Antibody Fv variants against a bacteriophage protein

The target is a bacteriophage protein, with the sequence: MRIITRKKPAFMELFQTGVLIRIAAVKTEDGGWRLFGVWRDKDIAVFVEAARGGIREWSGLDYLAGFVASCGISLWEVHNKTERQGPV

The starting antibody Fv, numbered sequentially along each chain, is: VH: QITLKESGPTLVKPTQTLTLTCTFSGFPFNTGDVIISWIRQPPGKALEWLASIFGNDLKYNNPSLKSRLTVTKDTSKNQVVLTMTNMDPVDTATYYCARALDDEDQIIGLDVWGQGTLVTVSS VL: DIQMTQSPSSLSTSVGDRVTITCRASQGITKDLAWYQQKPGKAPKLLIYAASTLASGVASRFSGSGSGTDFTFTISSLQPEDVATYFCQQNVNILLTFGQGTKLEIK

Predicted structure:
Amino acid sequence: MRIITRKKPAFMELFQTGVLIRIAAVKTEDGGWRLFGVWRDKDIAVFVEAARGGIREWSGLDYLAGFVASCGISLWEVHNKTERQGPV
Amino acid sequence: QITLKESGPTLVKPTQTLTLTCTFSGFPFNTGDVIISWIRQPPGKALEWLASIFGNDLKYNNPSLKSRLTVTKDTSKNQVVLTMTNMDPVDTATYYCARALDDEDQIIGLDVWGQGTLVTVSS
Amino acid sequence: DIQMTQSPSSLSTSVGDRVTITCRASQGITKDLAWYQQKPGKAPKLLIYAASTLASGVASRFSGSGSGTDFTFTISSLQPEDVATYFCQQNVNILLTFGQGTKLEIK
């Protein structure tokens, strides 16, 4: 799956115009969270980009829920599995 | 200019319900980028977080105070309201409202505070 | 619940001295830590966020460092107007917790 990034306004637009499906949060190795959507009918994941560049991370799901709601997203997944470093 | 100001009663009797209003100005409060939090400080003691409300109306309460707390907002009046039931003398404190901001890189902490209002709970 | 523990609880020192205050979190908070100054009868003032980032308008003699569980706040050269209580606060999530504070006095 190919990975690209978009800053908040562009990510919101992609979701609101129906381009993104399956909005999901994934846990990072450092214990933070990243948010992505899957591009409909393509093998592309779009991650939210930080204002200063790179993939945006949130330290807590409560903060991330504020962002998700701001985008008009009512259904999203949370993948609690940490990549290779935590208990699973 | 960004301001917050607490208002409400300064004296409450035990078992009564406290209602405090935070009136804010100088920033929009309609997205999850902005959080208004209620914090209290008993005289000479540490600050304690009570509740937070996001601009998109998500709400969180301190679990140690359980259902005693209700936080709501009225965006048309630029107000956030805290209600705290069953007041007790141990709840005597200065009550603050304060703002946290998401700058699209991180949460900046509580960057603007109201002046605080002392609430005394006594018979 | 993430407990924040400060050391020392009080400190008395001279103008021009370097001041160091520590804060420990009961679990990892990455860099999601802020430092506040509170003068008697006043609301807290944000000095530092994200462990080391100086808030707007704050004097350059204030600094912070650390990550994970151990954090340090420093005043490089104490000024008379720096007499206050200082405390840390974690914001790794919305369940904010504060250190008990360090009272700073000039002897």
């Amino acid at each position: 799956m190919r990975i690209i990034t978009r800053k908040k306004p562009a990510f919101m637009e992609l979701f609101q115009t129906g381009v993104l499906i399956r909005i999901a949060a994934v846990k990072t190795e450092d214990g933070g969270w990243r948010l992505f959507g899957v591009w409909r009918d393509k093998d592309i994941a779009v991650f939210v980009e930080a204002a200063r560049g790179g993939i945006r991370e949130w330290s807590g799901l409560d903060y991330l829920a504020g962002f998700v709601a701001s985008c008009g997203i009512s259904l999203w997944e949370v993948h609690n599995k940490t990549e290779r470093q935590g208990p699973v | 200019q960004i301001t917050l100001k607490e208002s409400g009663p300064t004296l409450v009797k035990p078992t009564q319900t406290l209602t405090l209003t935070c009136t804010f100005s100088g920033f929009p409060f309609n997205t999850g980028d902005v959080i208004i939090s209620w914090i209290r400080q008993p005289p000479g003691k540490a600050l304690e977080w009570l509740a937070s409300i996001f601009g998109n109306d998500l709400k969180y309460n301190n679990p140690s105070l359980k259902s005693r707390l209700t936080v709501t907002k009225d965006t048309s009046k630029n107000q956030v309201v805290l209600t705290m039931t069953n007041m007790d003398p141990v709840d005597t404190a200065t009550y603050y409202c304060a703002r946290a901001l998401d700058d699209e890189d991180q949460i900046i902490g509580l960057d603007v505070w109201g002046q605080g209002t002392l609430v005394t709970v006594s018979s | 619940d993430i407990q924040m523990t400060q050391s020392p609880s009080s400190l008395s020192t001279s103008v021009g001295d370097r001041v160091t205050i520590t804060c420990r979190a009961s679990q990892g908070i990455t860099k999601d830590l802020a430092w506040y100054q509170q003068k008697p009868g006043k609301a807290p003032k944000l000095l530092i966020y994200a462990a080391s980032t100086l808030a707007s308008g704050v004097a350059s003699r204030f600094s912070g460092s650390g990550s994970g569980t151990d954090f340090t706040f420093t005043i490089s050269s104490l000024q008379p107007e720096d007499v206050a209580t200082y405390f840390c606060q974690q914001n790794v999530n919305i369940l904010l917790t504060f250190g008990q504070g360090t009272k700073l006095e000039i002897k």

All structures and binding outcomes here are predictions from modelled complexes, not measurements.

The first candidate carries heavy-chain Asn56→Ser in CDR-H2. With this mutation, the binder is predicted to hold the target about as well as before. Asn56 hydrogen-bonds to the backbone of target Gly66 and rests against target Ala69, whereas the shorter serine only grazes these helical residues. The asparagine contacts therefore seem dispensable in this setting, and the starting design remains the baseline.

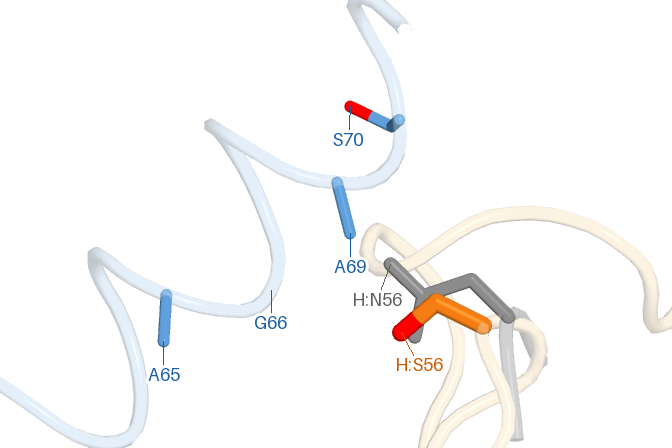
Heavy-chain Asn56→Ser near target Gly66, Ala69 and Ser70, with the old side chain in gray, the new one in orange and target residues in blue. The close-ups each come from a single predicted structure, whose polar contacts are dashed; some don't hold up in repeat predictions, and the text doesn't count them.

The next candidate combines heavy-chain Asp102→Gln and Asp105→Tyr in CDR-H3 with light-chain Asp32→Ser in CDR-L1. Its predicted binding is worse than that of the baseline. Before the change, heavy-chain Asp102 forms a salt bridge with target Arg56, and heavy-chain Asp105 pairs with target Arg52 while hydrogen-bonding to the backbone of target Ala51 and Arg52. Light-chain Asp32 only brushes target Ser59. The variant cannot be placed reliably on the target. Removing acids that face arginines is a plausible cause, but no single mutation can be blamed, and none is kept.

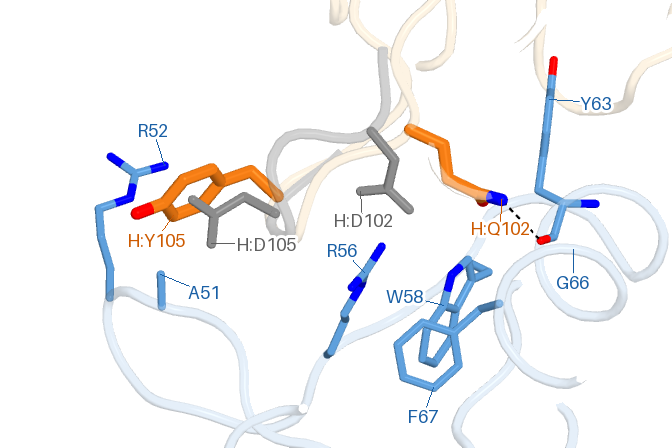
Heavy-chain Asp105→Tyr and Asp102→Gln, shown with target Ala51, Arg52, Arg56 and Tyr63.

Light-chain Asn91→Leu, in CDR-L3, seems to hurt modelled binding and is set aside. Asn91 hydrogen-bonds to target Tyr63 through its backbone, and the leucine variant has no dependable pose. Leucine has the same backbone groups, so that contact alone does not explain the result. The polar side chain may help maintain the shape of the loop.

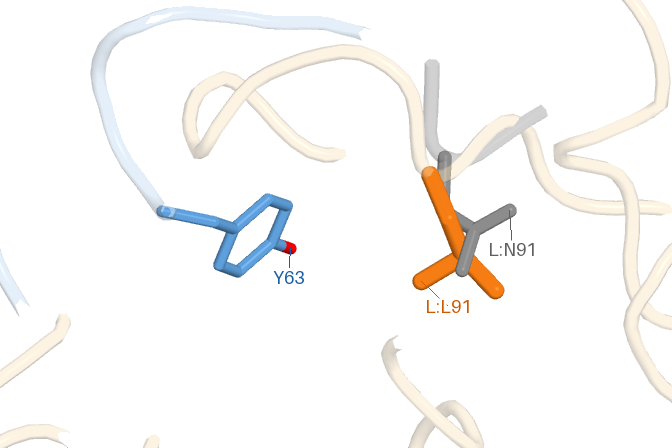
Light-chain Asn91→Leu beside target Tyr63.

For heavy-chain Asp102→Arg, the prediction is a large loss of binding. The mutation puts a positive charge where aspartate forms a salt bridge with target Arg56, and no well-defined complex emerges. Repulsion between the arginines, perhaps with crowding from the longer side chain, is a likely cause. The baseline keeps its aspartate.

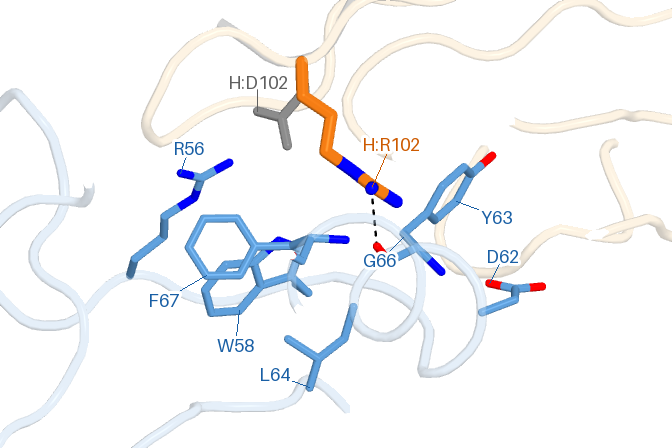
Heavy-chain Asp102→Arg among target Arg56, Trp58, Tyr63 and Phe67.

With light-chain Leu96→Lys in CDR-L3, the binder is expected to bind much as before. Leucine makes only glancing contact with target Tyr63, while lysine hydrogen-bonds to it. Light-chain Asn91 also gains a hydrogen bond to that tyrosine, and light-chain Val92 settles against target Ser59. The cost of partly removing a charged group from water may offset these additions, and the mutation is not carried forward.

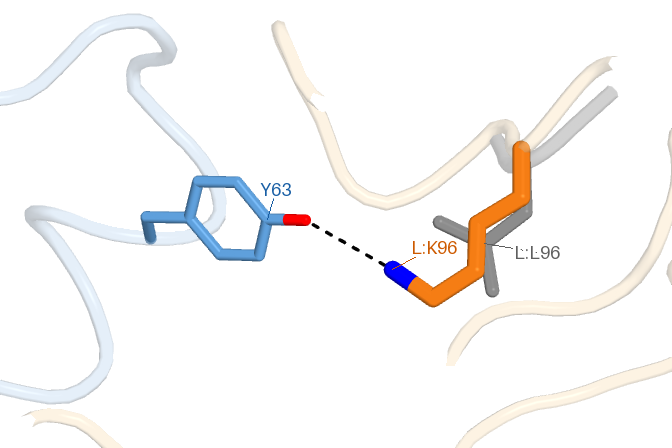
Light-chain Leu96→Lys beside target Tyr63.

Computed binding after heavy-chain Phe54→Tyr, Glu104→Asn and Asp105→Glu is far worse than that of the baseline. In CDR-H2, Phe54 lies against target Tyr63 and Gly66. In CDR-H3, Glu104 contacts target Lys8 and shares a backbone hydrogen bond with target Ala51, while Asp105 engages target Ala51 and Arg52. The variant's placement is uncertain, leaving its contacts unknown. The added hydroxyl, the lost charge or the longer acid could each disturb the fit, and the combination is dropped.

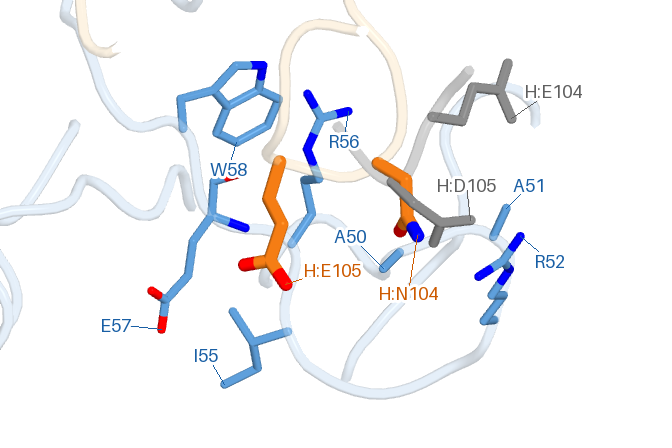
Heavy-chain Asp105→Glu and Glu104→Asn, laid onto the earlier design's pose near target Ala51, Arg52 and Arg56.

The heavy-chain Phe54→Trp mutation seems to hurt predicted binding severely. Phenylalanine covers the target helix at Tyr63 and Gly66, where the absence of a glycine side chain lets a flat ring approach closely. Tryptophan yields no reliable bound arrangement, which suggests that the space suits a phenyl ring but not the larger indole. Phe54 stays.

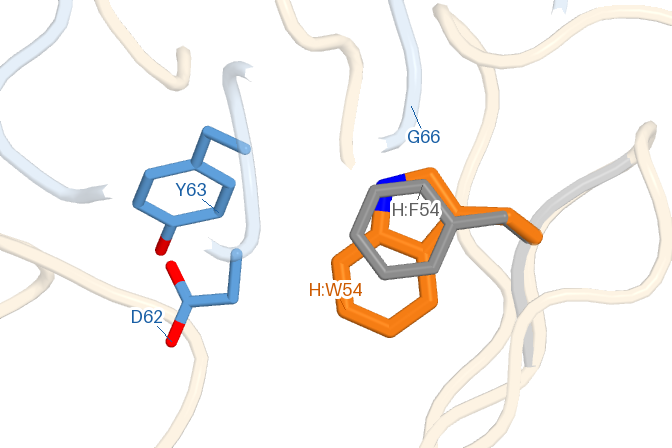
Heavy-chain Phe54→Trp, laid onto the earlier design's pose with target Asp62, Tyr63 and Gly66.

For light-chain Asp32→Asn, the prediction is a large gain in binding. Both side chains only skim target Ser59, so direct contacts do not explain the difference. Asparagine is about the size of aspartate but uncharged, and one possibility is that it relieves an electrostatic penalty near a stretch of the target that includes Glu57 and Asp62. The earlier serine also removes this charge, but its accompanying heavy-chain mutations could mask any benefit. This candidate becomes the baseline.

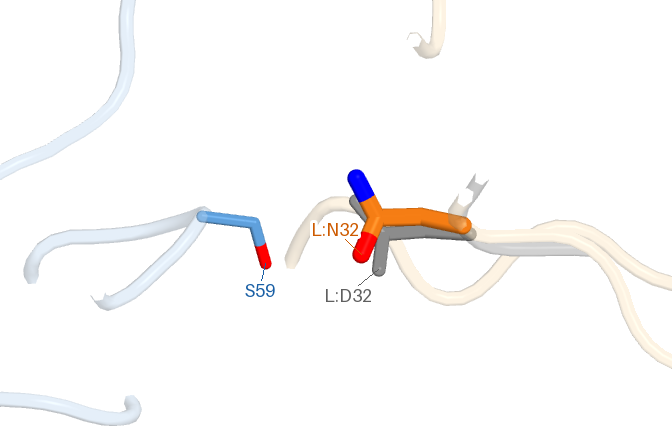
Light-chain Asp32→Asn beside target Ser59.

With heavy-chain Asn56→Ser, now made alongside light-chain Asn32, the binder is predicted to bind more tightly. Here serine preserves the hydrogen bond to the backbone of target Gly66 and sits against target Ser70 as well as Ala69, although the backbone of heavy-chain Gly32 loses its hydrogen bond to target Ser70. A small polar side chain may fit closer to the helix. The same mutation is neutral in the starting design, so its value appears to depend on the rest of the binder. Ser56 joins the baseline.

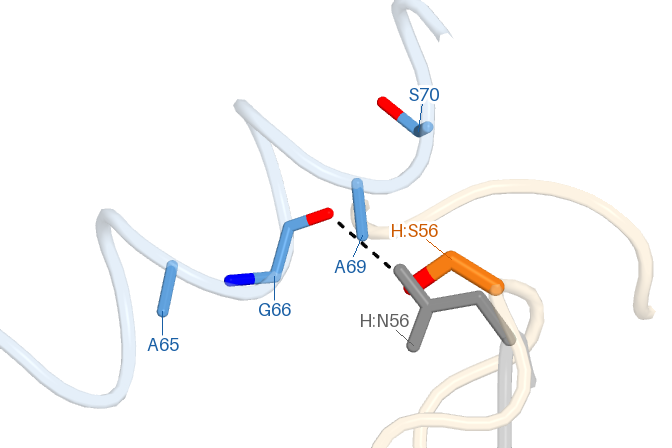
Heavy-chain Asn56→Ser with target Ala65, Gly66, Ala69 and Ser70.

Modelled binding after heavy-chain Asp102→Ile is far weaker than that of the baseline. Isoleucine cannot form the salt bridge to target Arg56 and scarcely reaches that residue or target Tyr63. Nearby contacts rearrange, with heavy-chain Asp33 taking up target Arg56. Heavy-chain Glu104 leaves target Lys8, pairs with target Arg52 and trades its backbone hydrogen bond to target Ala51 for simple packing, while heavy-chain Asp105 no longer rests against that alanine. The replacement salt bridges apparently do not compensate, and Asp102 is retained.

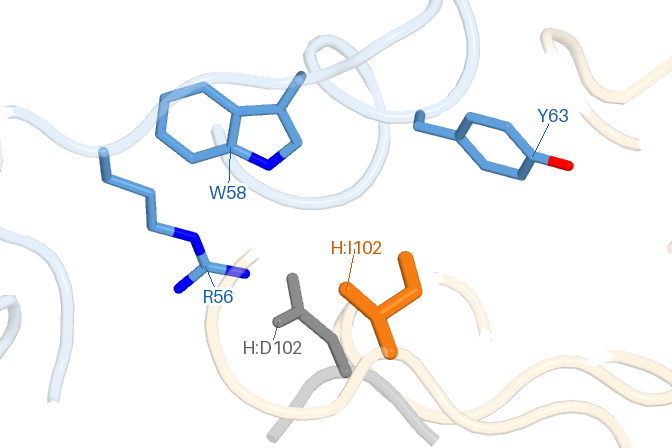
Heavy-chain Asp102→Ile with target Arg56, Trp58 and Tyr63.

Heavy-chain Ala100→Met, in CDR-H3, seems to make little difference to predicted binding. Alanine has no lasting contact with the target, whereas methionine extends to target Tyr63. Meanwhile, heavy-chain Glu104 loses its packing against target Lys8. The gain and loss may cancel, and the baseline is unchanged.

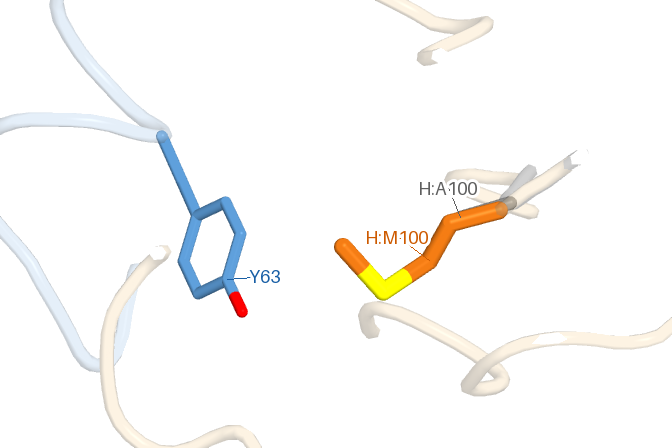
Heavy-chain Ala100→Met beside target Tyr63.

For heavy-chain Leu58→Arg in CDR-H2, the computed outcome is much weaker binding. Leucine meets the methyl group of target Ala65 on the helix, and the arginine variant finds no convincing position on the target. A long, charged side chain is probably a poor match for this small nonpolar patch, and leucine is kept.

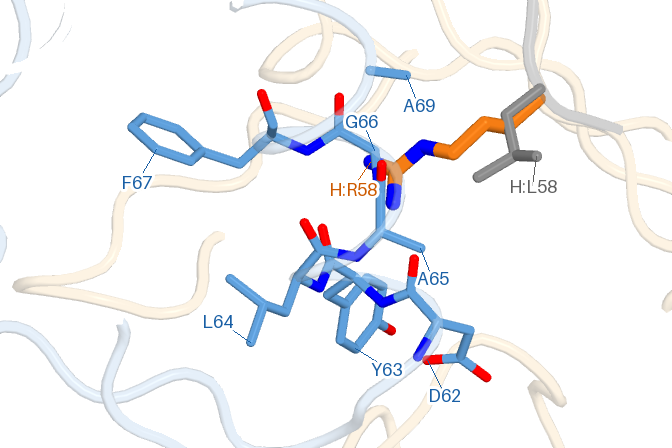
Heavy-chain Leu58→Arg, laid onto the earlier design's pose near target Asp62, Ala65, Gly66 and Ala69.

With heavy-chain Glu104→Asp and light-chain Ile94→Val and Leu95→Ser, the binder is expected to bind more strongly. Heavy-chain Asp104 keeps the contact with target Lys8 and the backbone hydrogen bond to target Ala51, and adds a salt bridge to the lysine and packing against the alanine. In CDR-L3, Val94 reproduces the isoleucine contacts, hydrogen-bonding through its backbone to target Asp62 and lying against target Asp62 and Tyr63. Light-chain residue 95 remains in marginal contact with target Asp62, and heavy-chain Leu58 now also reaches target Ala69. The shorter acid may place its charge better, but the mutations are not tested separately, so the gain belongs to the set. All three enter the baseline.

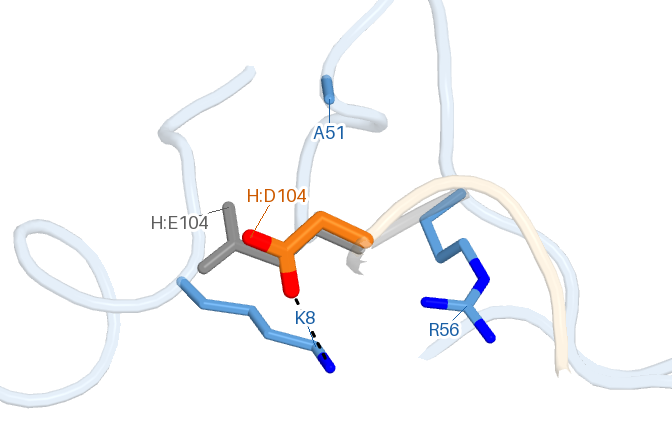
Heavy-chain Glu104→Asp with target Lys8, Ala51 and Arg56.

Predicted binding after heavy-chain Asp102→Glu and light-chain Asn32→Leu and Asn91→Tyr is far worse than that of the baseline. In this baseline, heavy-chain Asp102 bridges to target Lys8 as well as Arg56, and glutamate keeps only the arginine. Heavy-chain Asp104 loses its salt bridge to target Lys8 and its backbone bond to target Ala51. Heavy-chain Asp105 gains contact with target Ala50 but loses its bond to the backbone of target Arg52. In the light chain, Leu32 still just brushes target Ser59, and Tyr91 keeps the backbone bond to target Tyr63. The longer acid may unsettle CDR-H3, though either light-chain mutation could also contribute. None is adopted.

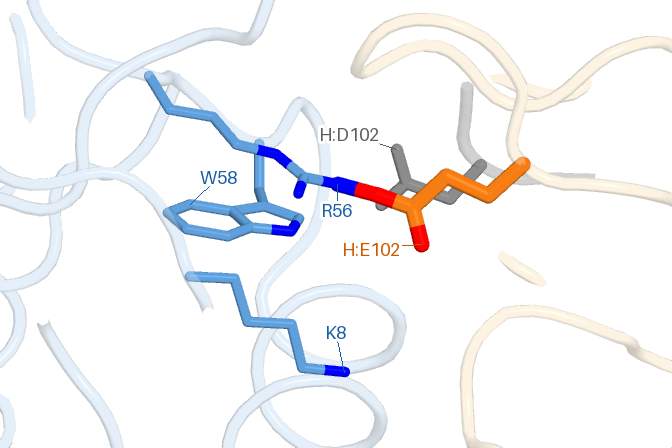
Heavy-chain Asp102→Glu with target Lys8, Arg56 and Trp58.

Light-chain Val92→Pro, in CDR-L3, seems to hurt computed binding greatly. Valine uses its backbone to hydrogen-bond to target Ser59 and to the backbone of target Gly60, and the proline variant cannot be positioned with confidence. Proline lacks an amide hydrogen and restricts backbone geometry, either of which could break this pairing between loops. Val92 remains.

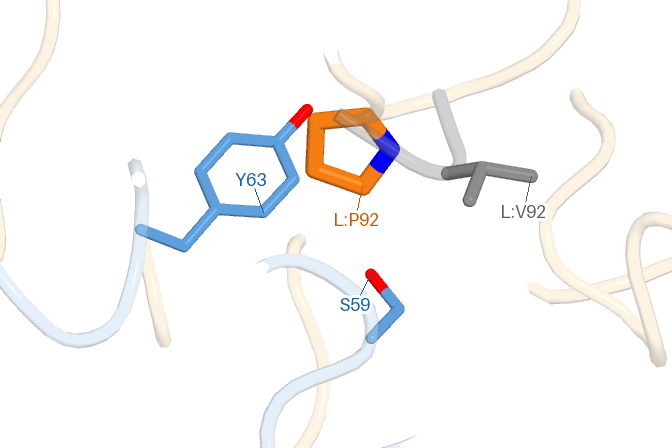
Light-chain Val92→Pro, laid onto the earlier design's pose with target Ser59 and Tyr63.

The best design overall carries heavy-chain Asn56→Ser and Glu104→Asp with light-chain Asp32→Asn, Ile94→Val and Leu95→Ser. It is predicted to bind far better than the starting design. Its interface is modelled with confidence and again includes the hydrogen bond from heavy-chain Gly32 to target Ser70.

Its sequence is: VH: QITLKESGPTLVKPTQTLTLTCTFSGFPFNTGDVIISWIRQPPGKALEWLASIFGSDLKYNNPSLKSRLTVTKDTSKNQVVLTMTNMDPVDTATYYCARALDDDDQIIGLDVWGQGTLVTVSS VL: DIQMTQSPSSLSTSVGDRVTITCRASQGITKNLAWYQQKPGKAPKLLIYAASTLASGVASRFSGSGSGTDFTFTISSLQPEDVATYFCQQNVNVSLTFGQGTKLEIK

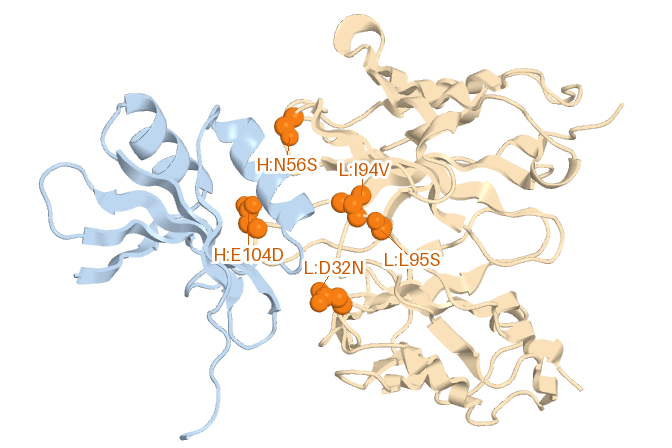
The whole final complex, with the target in pale blue, the binder in pale orange and the side chains that differ from the start as orange spheres.

The predictions favor a binder that meets target Lys8, Arg52 and Arg56 with acidic side chains, supplied here by aspartates at heavy-chain positions 33, 102, 104 and 105. The evidence is clearest at position 102, where either arginine or isoleucine alone is very costly. Along the target helix from Asp62 to Ser70, they favor closely fitting heavy-chain residues: phenylalanine at 54, nonpolar leucine at 58 and, once light-chain Asn32 is present, a small polar serine at 56. Heavy-chain Ile35, Tyr60 and Ile107 also line this helix but are untested.

In the light chain, the predictions favor neutral asparagine over aspartate at position 32, and a CDR-L3 whose backbone at positions 91 to 94 can hydrogen-bond to target Ser59, Gly60, Asp62 and Tyr63. They disfavor tryptophan at heavy-chain 54, arginine at heavy-chain 58, leucine at light-chain 91 and proline at light-chain 92. Further contact with target Tyr63 from heavy-chain 100 or light-chain 96 brings no predicted gain, so matching charge, size and backbone geometry appears to matter more than adding contacts.